# Editing a nanobody against an Orenia DUF5675 protein

The surface covered by this nanobody was a patchwork of loops, strands and short helical stretches on a DUF5675 domain-containing protein from Orenia. It offered aromatic rings, exposed backbone and charges of both signs. All structures and binding effects described here came from computation, not from experiment.

Target sequence: MNEIRVIRKEESEESILGEIYVDGEKVGYTLERTWKNNLPNESCIPPGEYKAFIKKKETSRWSYDVIQLEDVFKRTAIQIHVGNYPDDTQGCILVGKGKGKDAVWSSRDAFEELMSKIDSEELKVIVEYDNKKKRG

Starting nanobody: QVKLEESGGGLVQAGRSLRLSCAASEHFSIFYQIGWFRQAPGKERESVAVIRVSKDSTSYADSVKGRFTISRDNAKKTLYLQMNSLKPEDTAVYYCAADDKGYGGRSSWGQGTQVTVSS

Co-folded model of the target and the binder:
Amino acid sequence: MNEIRVIRKEESEESILGEIYVDGEKVGYTLERTWKNNLPNESCIPPGEYKAFIKKKETSRWSYDVIQLEDVFKRTAIQIHVGNYPDDTQGCILVGKGKGKDAVWSSRDAFEELMSKIDSEELKVIVEYDNKKKRG
Amino acid sequence: QVKLEESGGGLVQAGRSLRLSCAASEHFSIFYQIGWFRQAPGKERESVAVIRVSKDSTSYADSVKGRFTISRDNAKKTLYLQMNSLKPEDTAVYYCAADDKGYGGRSSWGQGTQVTVSS
């Protein structure tokens, strides 16, 4: 089983920037929308541990395979996929090799690297806040 | 492969100005975003100023707001960074970077140009 860990690091009015790991190895950065009471299409998802699977491009709106989280409370089709800015997602998790103000960079490269490290049919995605985050 | 080439760096006294240029090998319409990053010794590379091409909007790091202005000339395929009121803290290698279009895109990076601000 592969474990994907998303650690939320920095929050602004527009986004949450974080880091993403596969089996303890850092792959890059993440970008999510801010918390808006789990409102569909507007909010990031609750932190937690989620079963996940590879949703094949043949059954998806994407031209590539994506990671889809299961059983996200009151949410559907929550995925890890390619994108750079908060308005490229409606609550999904975006990835990048670099970060900027409310943005990630090189999202396609990061996603391809992430997918290259998945070798199990069983996936777990953990979304958490950084407990080492410094005040201010 | 998109090529990006920075110029205009150098040594400058605090309070003075510099203008950086970045020549791109492709028209900016193929980019999702293009901008300037910088890296000071011992620090992580950080975003400085970015143009989101399709929205024609700009964003700036808090540390440079009001002092730096990003702009572009589409016909010349050139990105600019006007750096006013320079501070020693602005000393870094400055990089031009661009993500091509597509979901997320792929990044191209210049080799960097050194800016050194003396007090």
């Amino acid at each position: 089983m592969n474990e994907i860990r998303v650690i939320r690091k920095e929050e602004s009015e527009e986004s949450i920037l974080g880091e993403i790991y596969v089996d303890g190895e850092k792959v890059g950065y993440t970008l999510e929308r801010t918390w808006k009471n789990n409102l569909p299409n507007e909010s990031c998802i609750p932190p937690g541990e989620y079963k996940a699977f590879i949703k094949k491009k043949e059954t998806s709106r994407w031209s590539y395979d994506v990671i889809q989280l299961e059983d996200v409370f009151k949410r559907t089709a929550i995925q890890i996929h390619v994108g750079n800015y908060p308005d490229d997602t409606q609550g999904c998790i975006l990835v990048g090799k670099g970060k900027g103000k409310d943005a990630v960079w090189s999202s396609r490269d990061a996603f391809e690297e992430l997918m290259s490290k998945i070798d199990s049919e069983e996936l777990k995605v953990i979304v958490e806040y950084d407990n080492k985050k410094k005040r201010g | 492969q998109v090529k990006l080439e920075e110029s205009g760096g150098g040594l400058v006294q605090a309070g003075r100005s510099l203008r950086l240029s970045c020549a791109a090998s492709e028209h900016f319409s193929i980019f999702y975003q293009i901008g300037w990053f910088r890296q000071a010794p011992g620090k992580e590379r950080e975003s400085v100023a970015v143009i989101r091409v399709s929205k024609d909007s700009t964003s700036y790091a808090d540390s440079v707001k009001g002092r730096f202005t990003i702009s572009r000339d589409n016909a010349k395929k050139t990105l600019y960074l006007q750096m006013n009121s320079l501070k020693p803290e602005d000393t870094a290698v400055y990089y031009c970077a661009a993500d091509d279009k597509g979901y997320g895109g792929r990044s191209s990076w210049g080799q960097g140009t050194q800016v050194t601000v003396s007090s």

Residues are numbered sequentially along each chain, without an antibody numbering scheme. At the outset, binder Q33 lay against target Y85 and W105, and binder F37, V50, A97 and D99 also met that tryptophan. In CDR2, binder R52 and K55 paired with target D87, while CDR3 reached the helix bearing target R108, D109 and E112. Each mutant was built on the best design so far, called the current lead, and compared with it. Edits always refer to the binder.

## CDR2 and CDR3 across target Y85 and W105

The R52L, S107A mutant was dropped, with far weaker predicted binding. Binder R52 had rested on target Y85 and formed a salt bridge with target D87, and binder S107 had hydrogen-bonded to target S106. The mutant could not be placed reliably on the target. Leucine cannot pair with an acid, which made R52L a plausible cause.

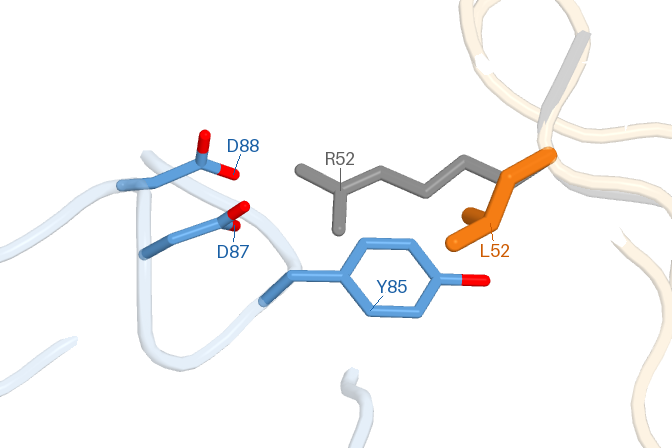
R52L, overlaid on the earlier pose near target Y85, D87 and D88, with the old side chain gray, the new one orange and target residues blue. Throughout, dashed lines are the polar contacts of just the one model drawn; the description keeps to bonds found in a majority of the models.

D99E with G105F, both in CDR3, was worth a look because it left predicted binding about the same. The longer glutamate kept the aspartate's contacts with target W105 and S106 and added a hydrogen bond to target N84. The phenylalanine lay across target V82, G83 and N84. However, binder Y103 left target V82 and binder G104 lost its bond to target N84, perhaps cancelling those gains. Neither edit was kept.

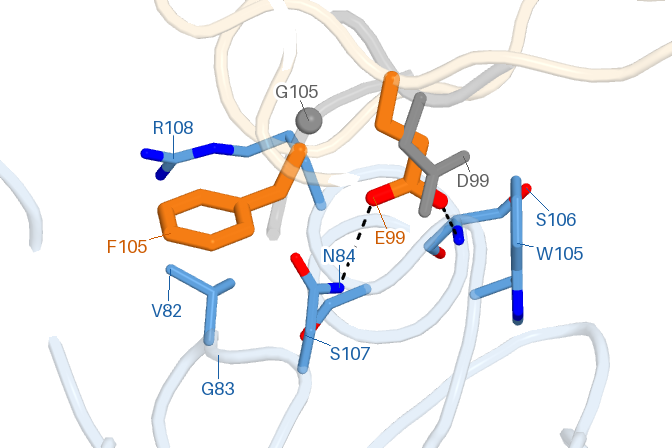
G105F and D99E beside target V82 to N84 and W105 to R108.

Compared with the current lead, the binder carrying K55R and S107A showed essentially no change in predicted affinity and was set aside. Arginine preserved the lysine's salt bridge to target D87, and alanine, though lacking a hydroxyl, bonded to target S106 through its backbone. This pointed further toward R52L as the trouble in the first mutant.

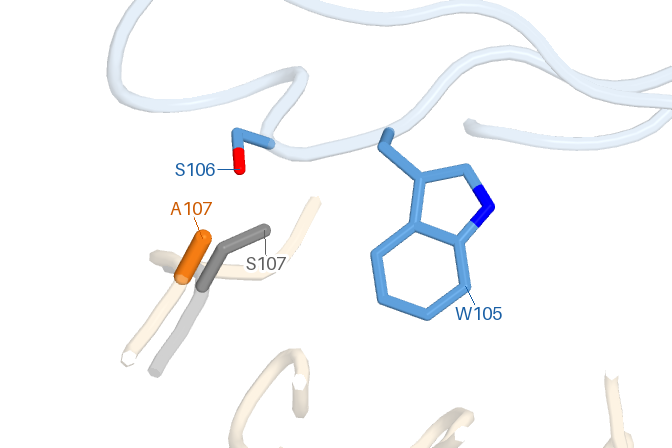
S107A next to target W105 and S106.

The predicted effect of G104Y with S107H was strongly detrimental. The histidine settled against target W105 and S106, but the tyrosine only grazed target R108 and lacked the glycine's backbone bond to target N84. Binder G105 also lost its backbone bond to target R108. The added rings may have pushed CDR3 out of position.

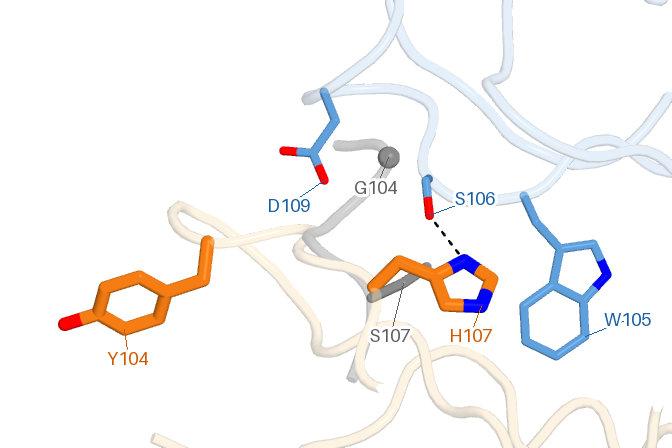
G104Y and S107H near target W105, S106 and D109, with the old binder overlaid on the new pose.

The V50N, D99E mutant was expected to bind more tightly and became the current lead. In CDR2, asparagine traded the valine's contact with target W105 for a hydrogen bond to target Y85. The glutamate again reached target N84, and binder Q33 gained a hydrogen bond to target W105. This polar network apparently outweighed the loss of backbone bonds from binder G104 and G105 and of the salt bridge between binder D62 and target K101.

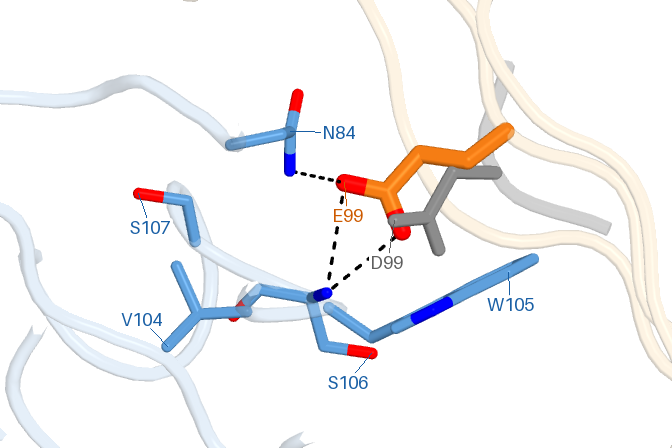
D99E among target N84 and V104 to S107.

The R52L, E99L mutant was discarded, as it was predicted to bind far worse. No dependable pose emerged. Leucine could reproduce neither binder R52's salt bridge to target D87 nor binder E99's side-chain hydrogen bonding around target N84 and S106, so either edit could have been responsible.

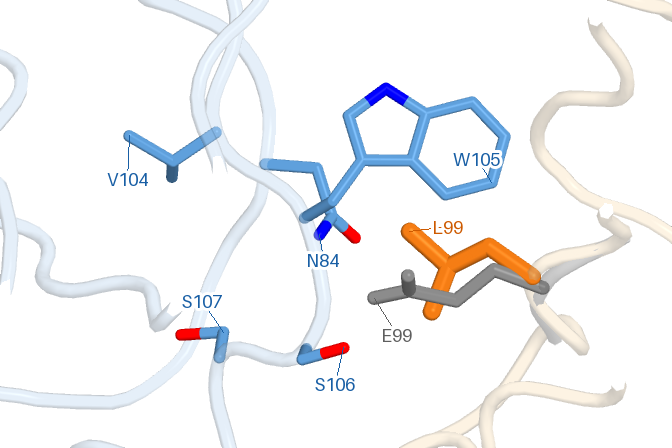
E99L, overlaid on the earlier pose near target N84 and V104 to S107.

The set R52K, S59A, D100N and K101R was instructive because it sharply impaired predicted binding. The lysine still met target Y85 and D87, the alanine still touched target K101, and the asparagine stayed at the fringe of target N84. The new arginine even gained a salt bridge to target D88. These contacts did not explain the loss.

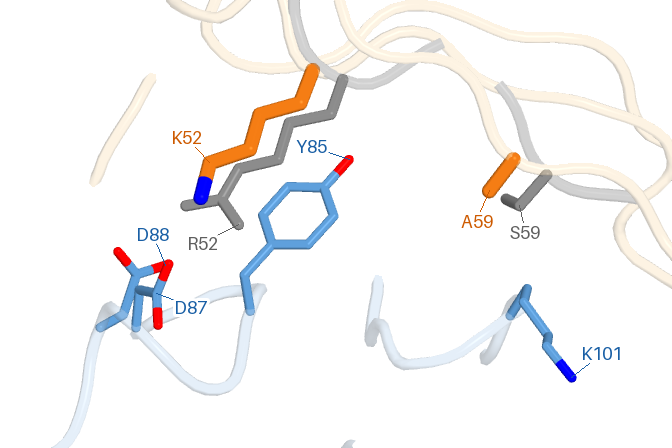
R52K and S59A with target Y85, D87, D88 and K101.

## CDR3 between target V82 and the helix

Against the current lead, the mutant carrying Y32E, G102S, Y103F and G105R showed about the same computed affinity and was not retained. In CDR1, glutamate replaced a hydrogen bond to target D88 with a nearby like charge. The serine made no lasting contact, and the phenylalanine gave up the tyrosine's hold on target Y64, V82, R108 and E112. The arginine may have compensated by lying on target V82, hydrogen-bonding to target N84 and pairing with target D88.

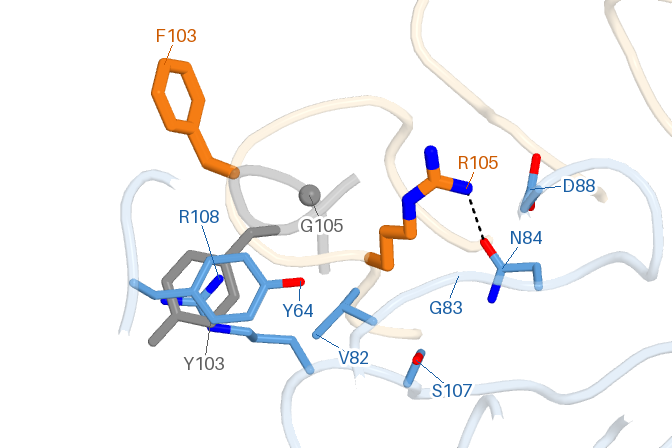
G105R and Y103F near target Y64, V82, N84, D88 and R108.

The modelled effect of I51L, A97I, Y103M and R106H on binding was very unfavorable. Position 51 had scarcely touched the target, and the isoleucine at 97 stayed on target W105. Methionine shed most of the tyrosine's contacts, although the previous mutant had tolerated a similar loss. A likelier cause was the histidine, which is shorter than arginine and mostly uncharged, and which lost the salt bridges to target D109 and E112.

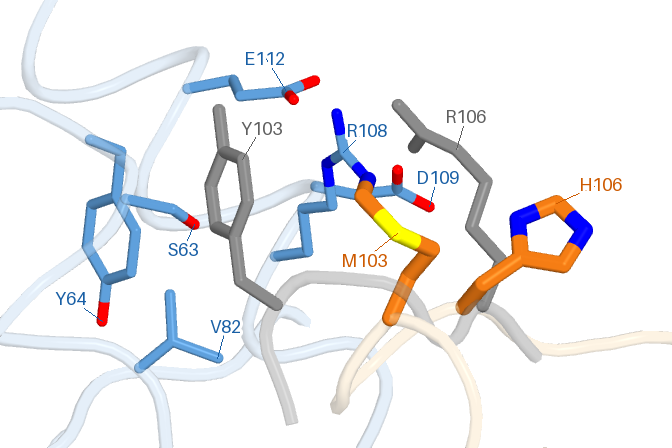
Y103M and R106H near target Y64, V82, R108, D109 and E112.

The I51T, R106W mutant was expected to bind much less tightly than the current lead. It had no trustworthy pose from which to read contacts. Tryptophan could not supply a positive charge for target D109 and E112, and threonine at the largely inward-facing position 51 may also have unsettled the nanobody.

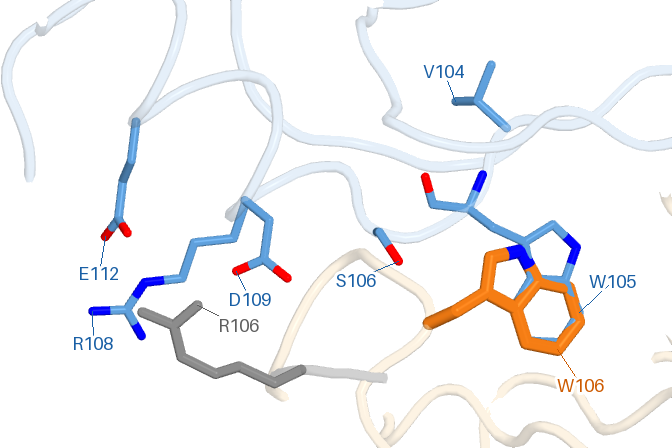
R106W, overlaid on the earlier pose near target R108, D109 and E112.

The G105F, S107A mutant was a keeper, predicted to bind better, and became the current lead. Where glycine had only brushed target R108, phenylalanine covered target V82, G83 and N84 and made backbone hydrogen bonds with target S107 and R108. The alanine held target S106 through its backbone, while binder Y32 lost most of its contacts. Each edit had appeared earlier in a neutral mutant, so the benefit seemed to depend on the accompanying residues.

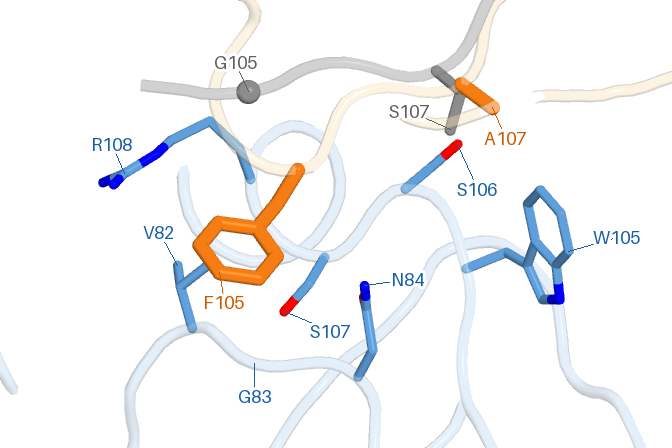
G105F and S107A along target V82 to N84 and W105 to R108.

## CDR1 and CDR3 around target N84 and W105

Y32S with E99L deserved attention because it greatly weakened predicted binding. The complex could not be modelled with confidence. Binder Y32 by now only skimmed target N84, whereas binder E99 lay on target W105 and hydrogen-bonded to target N84 and the S106 backbone. Losing the glutamate was therefore the more plausible cause.

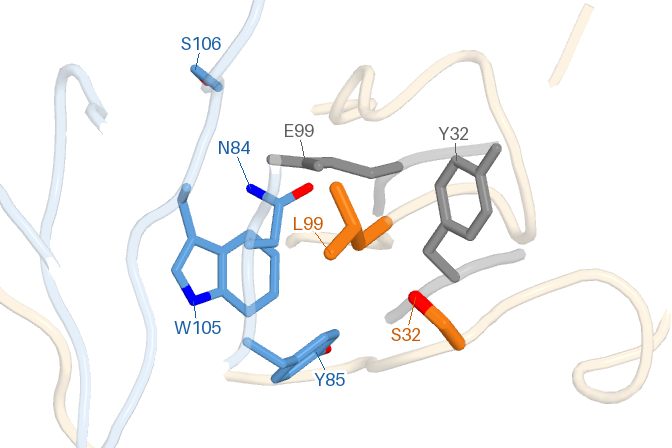
E99L and Y32S near target N84, Y85, W105 and S106.

Relative to the current lead, the binder carrying E99S and F105W showed a large loss of predicted affinity. The short serine made none of the glutamate's contacts, and the new tryptophan lay on target W105 instead of target V82 to N84. The whole pose shifted, pulling binder Q33 off target V104 and W105 and breaking the hydrogen bond from binder E44 to target Y29.

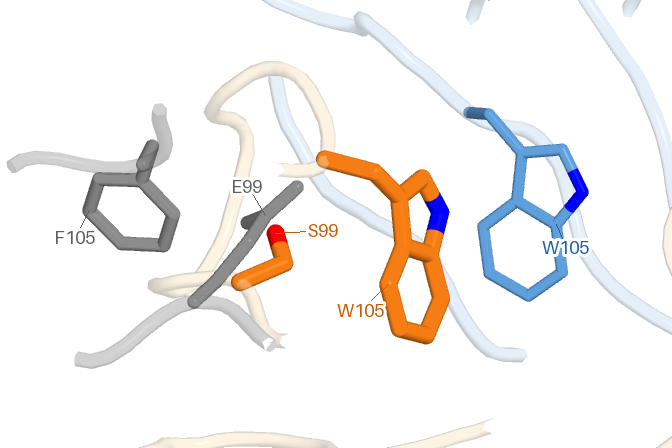
F105W and E99S near target W105, with the old binder overlaid on the new pose.

The predicted effect of N50A with R106D was detrimental. Alanine could not maintain the asparagine's hydrogen bond to target Y85. Aspartate still touched target R108, but it lost the salt bridges to target D109 and E112 and brought a negative charge close to the former. Binder Y32 regained contacts with target N84, Y85 and D88, apparently too little to compensate.

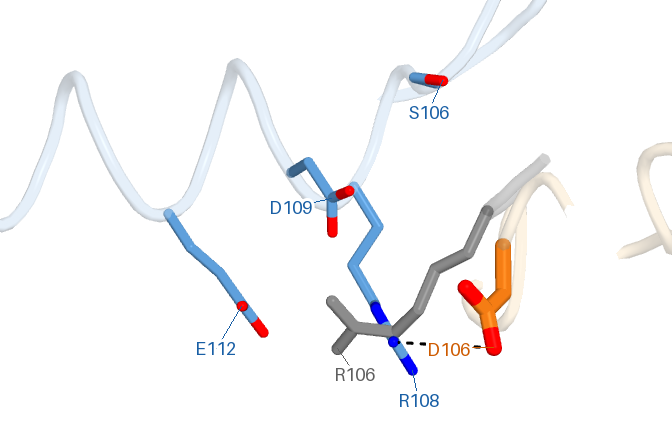
R106D facing target S106, R108, D109 and E112.

The Q33M, R106D mutant was expected to bind far less tightly. Methionine kept the glutamine's packing against target N84, Y85 and W105 but lost its hydrogen bonds to target Y85 and the V104 backbone. The aspartate now paired with target R108, yet remained near target D109, and binder F105 lifted away from target V82 to N84. The new salt bridge did not seem to make up for these losses.

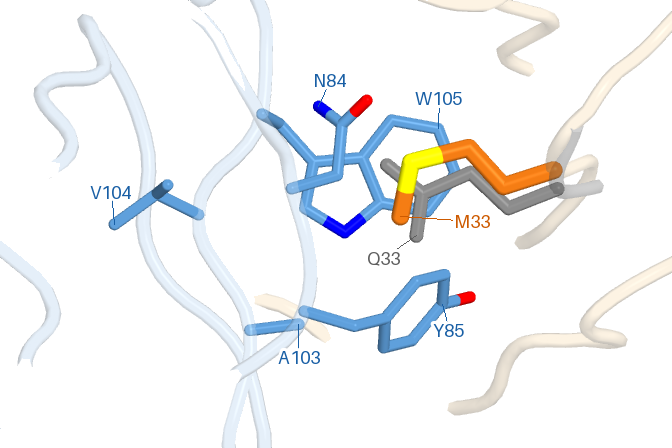
Q33M among target N84, Y85, A103, V104 and W105.

## The charged edges at target D87 and R108

The I30T, K55R, S57K, G104D mutant was kept as the current lead, with stronger predicted binding. Positions 30 and 57 had no stable target contact before or after, and arginine at 55 preserved the salt bridge to target D87. The clearest gain was the aspartate, which lay against target R108 and paired with its charge where glycine had hardly reached. It was a plausible source of the improvement, though never tested alone. Binder N50 lost its hydrogen bond to target Y85.

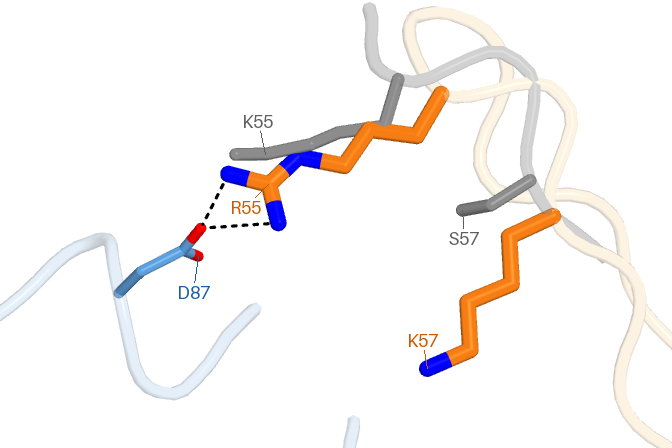
K55R and S57K with target D87.

D104N with R106Q was informative because it severely reduced predicted binding. Both amides still lay against target R108, and the glutamine hydrogen-bonded to target D109, but the salt bridges to target R108, D109 and E112 were gone. Similar shape without charge appeared insufficient along this helix.

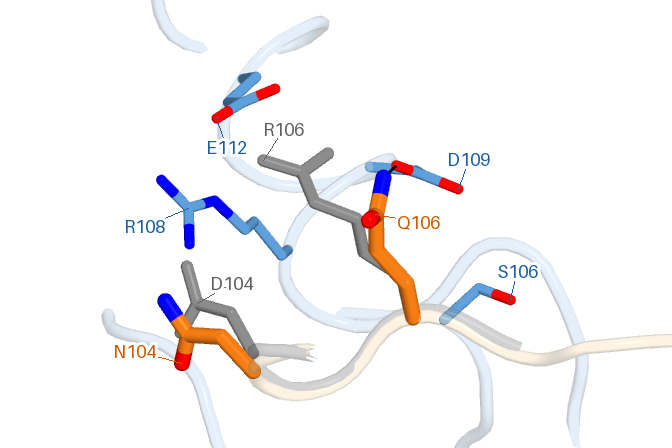
R106Q and D104N beside target S106, R108, D109 and E112.

Compared with the current lead, the binder carrying Q33M, I34V, R55A and S59I showed a steep fall in computed affinity. Methionine again packed on target Y85 and W105 without the glutamine's hydrogen bonds, and alanine removed position 55's salt bridge to target D87. The valine remained marginal to target W105 and the isoleucine still touched target K101, so the lost polar contacts were the likelier explanation.

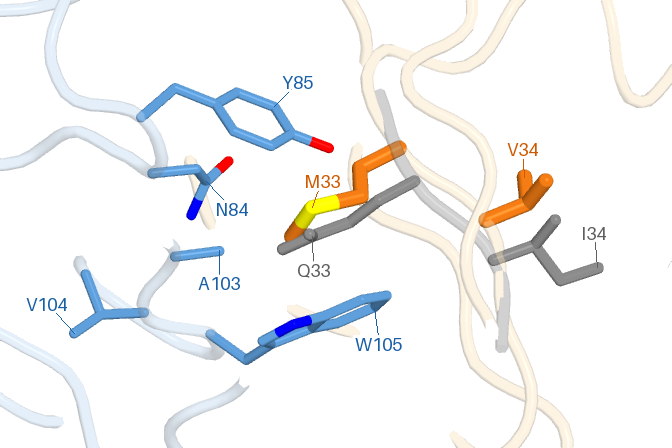
Q33M and I34V near target N84, Y85, A103, V104 and W105.

## The whole interface

The best design overall carried I30T, V50N, K55R, S57K, D99E, G104D, G105F and S107A. It was predicted to bind far better than the starting nanobody, with a confidently modelled interface.

Final nanobody: QVKLEESGGGLVQAGRSLRLSCAASEHFSTFYQIGWFRQAPGKERESVANIRVSRDKTSYADSVKGRFTISRDNAKKTLYLQMNSLKPEDTAVYYCAAEDKGYDFRASWGQGTQVTVSS

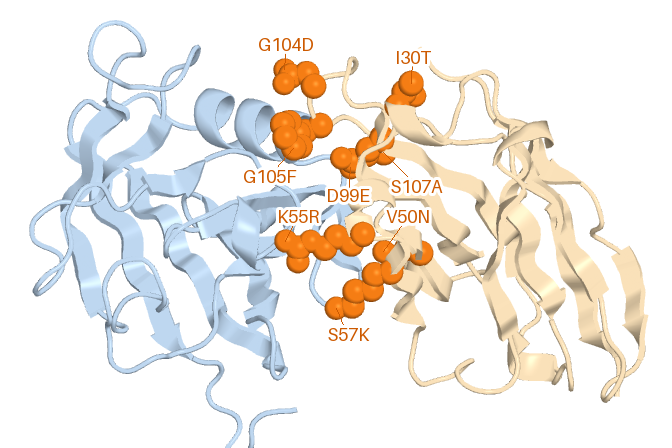
The final complex, with the target pale blue, the binder pale orange and side chains that differ from the start as orange spheres.

At the center, the predictions favored side chains that both pack and hydrogen-bond: glutamine at binder position 33 against target Y85, V104 and W105, and glutamate at 99 against target N84, W105 and S106. Binder F37 and A97 completed the packing on that tryptophan. Phenylalanine at 105 suited target V82 to N84, and alanine sufficed at 107.

At the edges, they favored complementary charges: arginine at binder position 52 and arginine or lysine at 55 for target D87, aspartate at 104 for target R108, and arginine at 106 for target D109 and E112, despite its closeness to target R108.

Because edits always came in groups, these preferences remain inferences. The predictions argued against replacing binder R52 or R106, putting methionine at 33 or leucine or serine at 99, and crowding CDR3 with tyrosine at 104 and histidine at 107 together.